Engineer: The target is glutamate 5-kinase, possibly just one domain of it, and the binder is a 72-residue minibinder.

Target sequence: MDKGAENAVKKGMGLLPSGIVEVSGEFDRGDIVDIGSDGKVFAKGITDYTSSELNKIKGKHSDMIEKTLGYKNYDEVVRKTNIGLL

Starting binder: QKSEMEILKEILGEELGLMPSSIEFRLFRNSIRSGFSPERFERKYAKHAGKEEGEKAVKVYRKIRREVALNQ

A model of the two together, with the target as the first chain:
Amino acid sequence: MDKGAENAVKKGMGLLPSGIVEVSGEFDRGDIVDIGSDGKVFAKGITDYTSSELNKIKGKHSDMIEKTLGYKNYDEVVRKTNIGLL
Amino acid sequence: QKSEMEILKEILGEELGLMPSSIEFRLFRNSIRSGFSPERFERKYAKHAGKEEGEKAVKVYRKIRREVALNQ
């Protein structure tokens, strides 16, 4: 993720699609995933989207989720209540 | 009578010693709120903590589901 998104998450905000630079591995909705920046994992979270969905929406504004996927669950990829800082 | 959060805190604290801030606690809470089957929960927990921990966790998950249902 970019530096602005990392700072927002560390301040207790959720992870938005626009803050995602790269998606690694395979996961399903409701899985625990690692959240990292600059090659360093700094948090874990519970994802509201699959790895496939995230690859399609990464870098985009949350307004583009429904247009991109054909549906939308949440604006946040990982809701703030579902993020645990390391 | 009891809230979902109260049930989670009581059971997870007693059975697994989990604090509400832990990612494991949050996985339980999210899974309950999402209505995941015990089997789906077990797979997610095992992916995180391994097969043995998943098997232990799913028993606790079933207990929570029962208590939540009784407190509707």

What does the site look like?

Analyst: The target offers strand residues, including Gly30, Asp31, Ile32, Lys44, Gly45, Ile46 and Ile83, and loop residues such as Glu26, Arg29, Arg79, Thr81 and Asn82. The binder meets them mainly with its second and third helices. All structures and binding changes here are computational predictions, not experimental observations.

Engineer: What does Arg26→His do in the binder's second helix?

Analyst: The mutant is predicted to bind far worse. Arg26 hydrogen-bonds to the backbone of target Thr81 and Ile83 and rests against Asn82. With histidine, the binder has no reliable placement. A short, rigid ring may fit poorly where a flexible chain lies. Arginine stays.

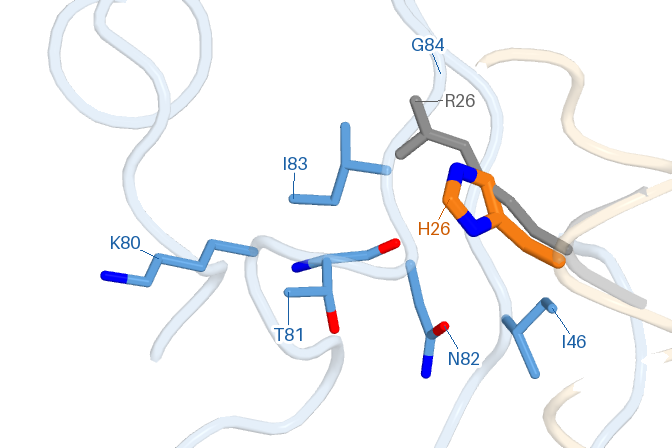
Binder Arg26→His near target Thr81, Asn82 and Ile83, with the old side chain gray, the new one orange and target residues blue. The close-ups each come from a single predicted structure, whose polar contacts are dashed; the discussion ignores those that don't recur across predictions.

Engineer: And Ile23→Ser, on the same helix?

Analyst: The calculation strongly disfavors it. Ile23 sits against target Ile32, Lys44 and Gly45, and the mutant finds no convincing binding mode. Small, polar serine probably cannot cover that largely nonpolar surface, so the starting sequence remains the working design.

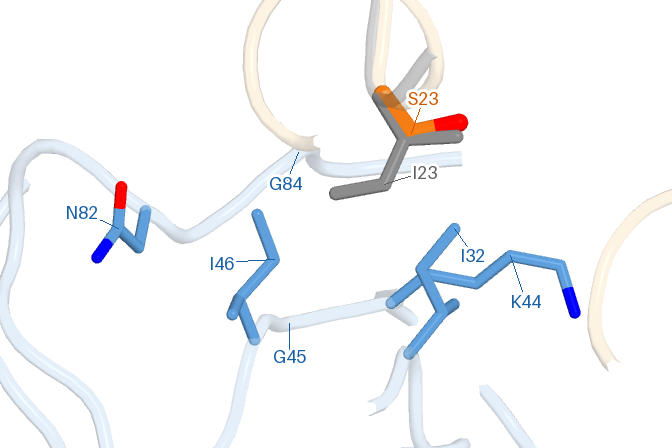
Binder Ile23→Ser, laid onto the earlier design's pose, beside target Ile32, Lys44 and Gly45.

Engineer: How about Phe36→Glu/Lys47→Arg?

Analyst: That pair underperforms badly in silico and is dropped. Phe36, in a binder loop, touches target Gly30. Lys47, on the third helix, hydrogen-bonds to the backbone of target Glu26 and forms a salt bridge with Asp31. The mutant's placement is too uncertain to read contacts from, and either replacement could be responsible.

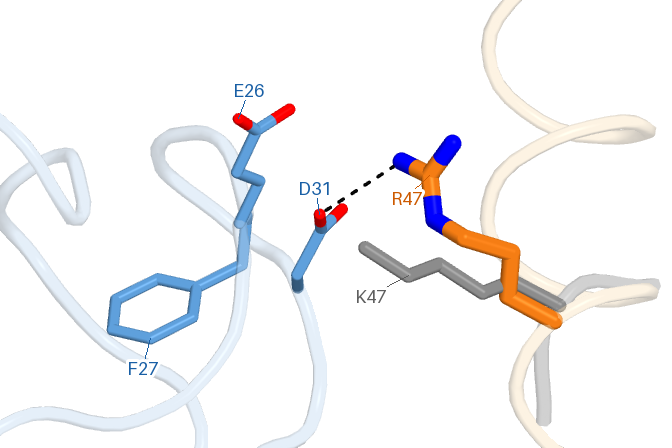
Binder Lys47→Arg with target Glu26, Phe27 and Asp31.

Engineer: What happens with Leu27→Phe in the second helix?

Analyst: It is predicted to bind better and joins the working design. Both side chains contact target Ile32 and Ile46, but the broader ring plausibly covers them more fully. Elsewhere, binder His48 gains contact with target Lys44, while binder Arg26 and Phe36 lose their packing against target Asn82 and Gly30, respectively.

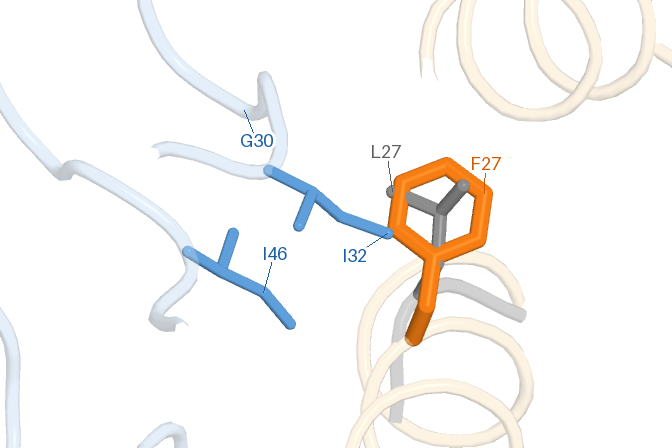
Binder Leu27→Phe with target Gly30, Ile32 and Ile46.

Engineer: How does Phe36→His/Lys44→Asp compare with that?

Analyst: It is heavily disfavored by the calculation, with no dependable complex, and is discarded. Binder Phe36 now only grazes target Gly30. Binder Lys44, on the third helix, hydrogen-bonds to the backbone of target Arg29, lies against Gly30 and pairs with Asp31. Aspartate would put like charges together, a likely cause, though the two replacements are not separated.

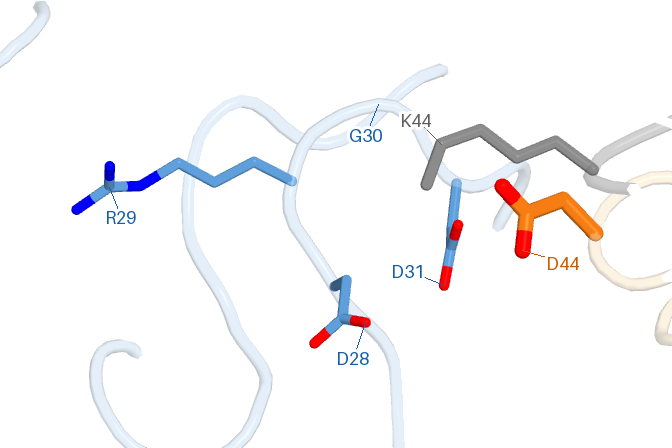
Binder Lys44→Asp with target Arg29, Gly30 and Asp31.

Engineer: What about Asn30→Gln in the second helix?

Analyst: Predicted binding is about the same. Both amides lean on target Ile46, and the longer glutamine adds a hydrogen bond to Asn82. That bond may only repay the cost of taking polar groups out of water. The working design keeps asparagine.

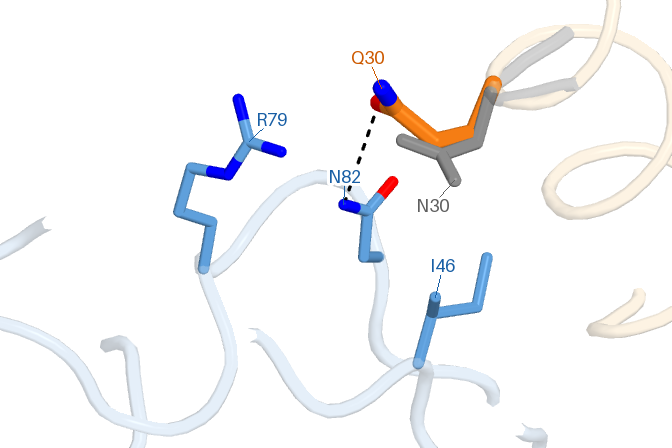
Binder Asn30→Gln with target Ile46, Arg79 and Asn82.

Engineer: And Arg26→Ile?

Analyst: This mutant outperforms the working design in silico and takes its place. Arginine's hydrogen bonds to the backbone of target Thr81 and Ile83 disappear, and isoleucine settles against Asn82. So losing those bonds is unlikely to explain the histidine result alone. The position may suit an aliphatic side chain, and isoleucine supplies one with less flexibility to give up and no charge to desolvate.

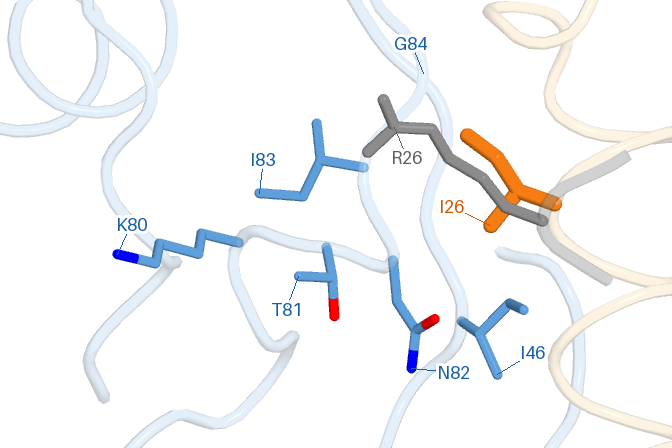
Binder Arg26→Ile with target Thr81, Asn82 and Ile83.

Engineer: One turn along that helix, what does Arg29→Asp do?

Analyst: It is predicted to bind worse and is not kept. Binder Arg29 only brushes target Thr81, and aspartate makes no lasting contact. So faint a contact hardly explains the result, though the charge reversal or aspartate's low helix propensity might.

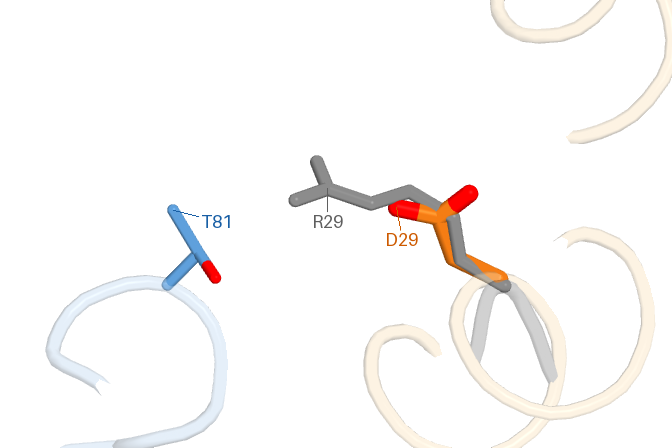
Binder Arg29→Asp with target Thr81.

Engineer: How does Ile26→Leu fare?

Analyst: The calculation has no real preference, so isoleucine stays. Leucine retains the contact with target Asn82 and also reaches Ile83. That fits the idea that medium-sized aliphatic side chains suit this spot, wherever they branch.

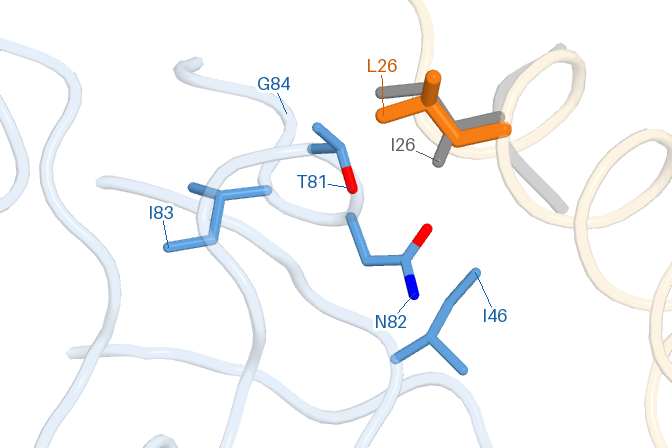
Binder Ile26→Leu with target Asn82 and Ile83.

Engineer: What comes of Glu4→Met/Asn30→His?

Analyst: The pair is favored by the calculation, and both replacements carry forward. Binder position 4, on the first helix, has no stable target contact before or after. His30 lies against target Ile46, as asparagine does. Its ring might offer a better packing surface, but the contacts do not explain the gain, and neither replacement can be credited alone.

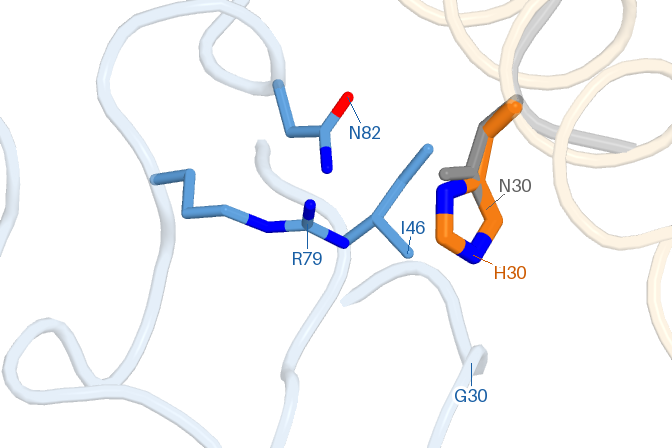
Binder Asn30→His with target Ile46, Arg79 and Asn82.

Engineer: What is the effect of Phe27→Met?

Analyst: The mutant underperforms by a wide margin in silico, so phenylalanine remains. Methionine still meets target Ile32 and Ile46. Binder Lys47, however, loses its hydrogen bond to the backbone of target Glu26 and gains packing against Asp31. With leucine also trailing phenylalanine, I infer that the ring's size and rigidity matter beyond simple hydrophobicity.

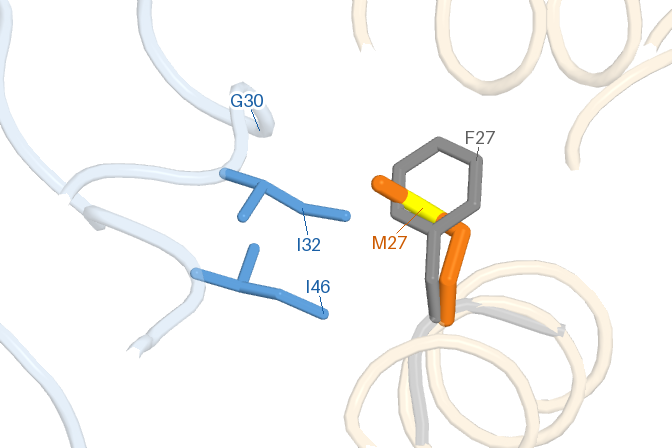
Binder Phe27→Met with target Gly30, Ile32 and Ile46.

Engineer: And Glu42→Leu, on the third helix?

Analyst: It performs about level with the working design in silico and is not adopted. Neither side chain holds a contact with the target, which probably explains why removing the charge matters little.

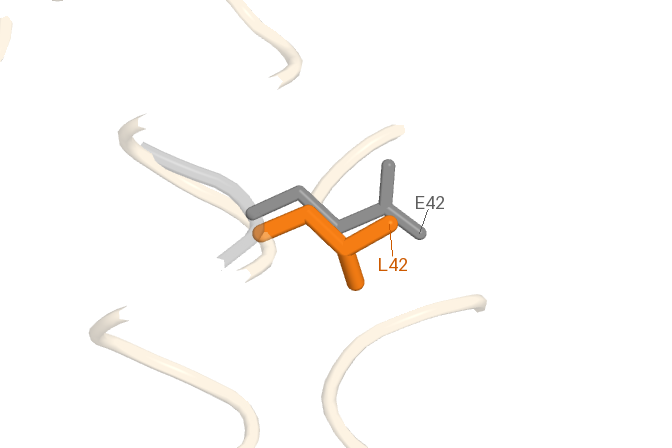
Binder Glu42→Leu, with no target residue close enough to draw.

Engineer: What about Arg29→Ile?

Analyst: That mutant is predicted to bind much worse. In the current working design, binder Arg29 hydrogen-bonds to the backbone of target Thr81, whereas isoleucine has no persistent contact. Together with the aspartate result, this suggests that arginine's reach, positive charge or hydrogen-bond donors are useful here. Arginine is retained.

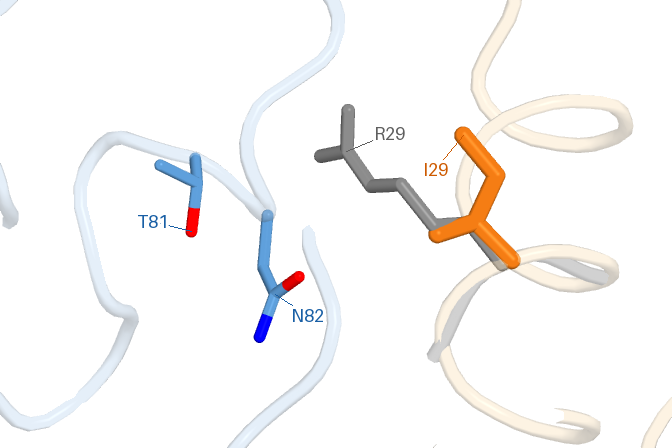
Binder Arg29→Ile with target Thr81 and Asn82.

Engineer: How does Lys9→Glu do in the first helix?

Analyst: It is neither favored nor disfavored by the calculation, and lysine stays. Binder position 9 does not engage the target with either residue, so this charge reversal seems too remote to matter.

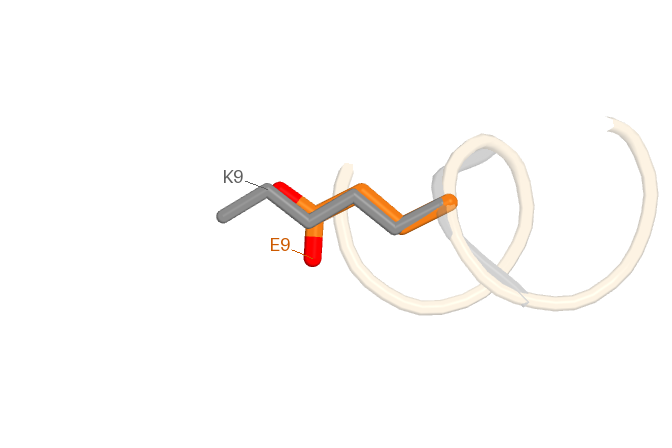
Binder Lys9→Glu, with no target residue within drawing range.

Engineer: What does Ile26→Trp/Phe27→Val give?

Analyst: It underperforms severely in silico and is set aside. In the working design, Ile26 touches target Asn82, and Phe27 covers target Ile32 and Ile46. The mutant cannot be placed with confidence. Tryptophan may crowd the target's loop while valine leaves the isoleucines exposed, but their separate effects are unknown.

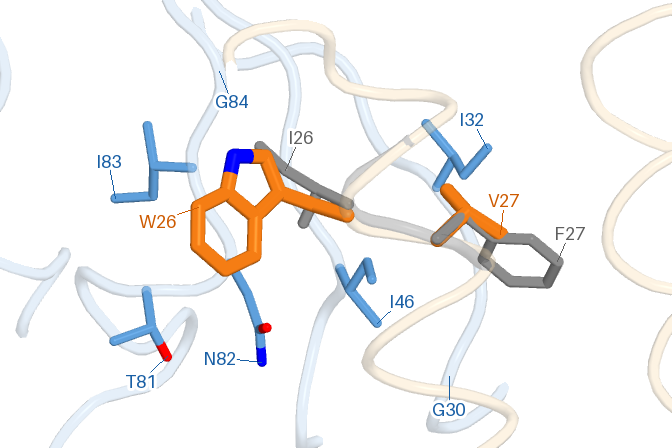
Binder Ile26→Trp/Phe27→Val with target Ile32, Ile46 and Asn82.

Engineer: And Ser34→Thr/Glu42→Leu?

Analyst: This mutant is predicted to bind about as well as the working design, which stays as it is. Binder position 34, on the second helix, and position 42 lack steady target contacts before and after. Since Glu42→Leu is neutral alone, the threonine appears neutral too.

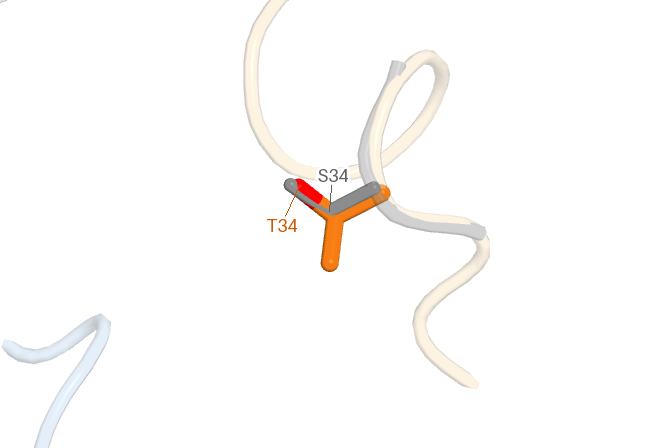
Binder Ser34→Thr, with no target residue near enough to show.

Engineer: What happens with Lys44→Arg in the binder?

Analyst: The calculation disfavors it sharply, so lysine stays. Arginine preserves the hydrogen bond to the backbone of target Arg29 and the salt bridge with Asp31, but loses the packing against Gly30. Positive charge alone seems insufficient. Lysine's slimmer end may let it lie closer to the glycine than arginine can.

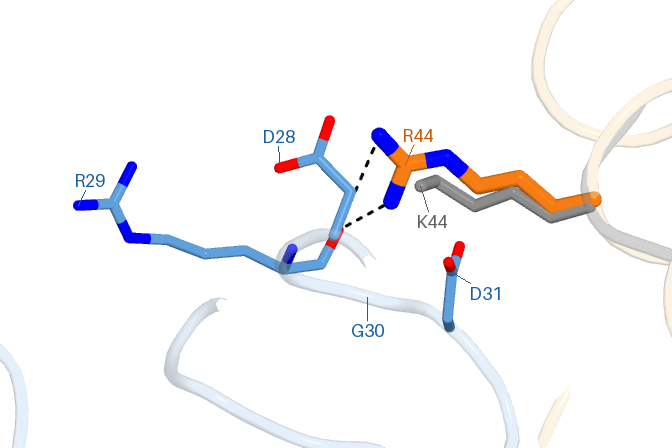
Binder Lys44→Arg with target Arg29, Gly30 and Asp31.

Engineer: Which design is best overall?

Analyst: The one carrying Glu4→Met/Arg26→Ile/Leu27→Phe/Asn30→His. It is predicted to bind far better than the start, and its interface is modelled with confidence.

Final binder: QKSMMEILKEILGEELGLMPSSIEFIFFRHSIRSGFSPERFERKYAKHAGKEEGEKAVKVYRKIRREVALNQ

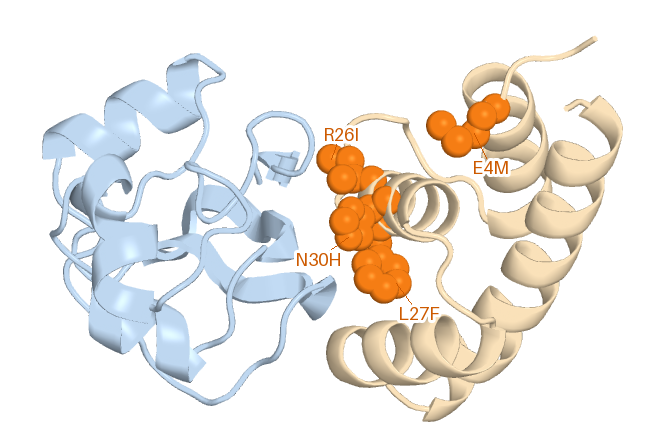
The whole final complex, with the target pale blue, the binder pale orange and side chains that differ from the start as orange spheres.

Engineer: So what does this target want from a binder?

Analyst: The predictions favor a nonpolar face on the binder's second helix. Ile23 covers target Ile32, Lys44 and Gly45, and aromatic Phe27 spans target Ile32 and Ile46. Binder position 26 does best with isoleucine or leucine against target Asn82. Around these, binder His30 meets target Ile46, and binder His48 meets target Ile32 and Lys44, though neither histidine's contribution is isolated.

They also favor specific positive side chains around that face. Binder Arg29 reaches the backbone of target Thr81. Binder Lys44 and Lys47 both pair with target Asp31 while hydrogen-bonding to the backbone of target Arg29 and Glu26, respectively.

In the binder, the predictions argue against a small polar residue at 23, histidine and possibly other rings at 26, aliphatic substitutes for Phe27, aspartate or isoleucine at 29, and even the conservative arginine at 44. The replacements at positions 9, 34 and 42, off the contact surface, make little predicted difference.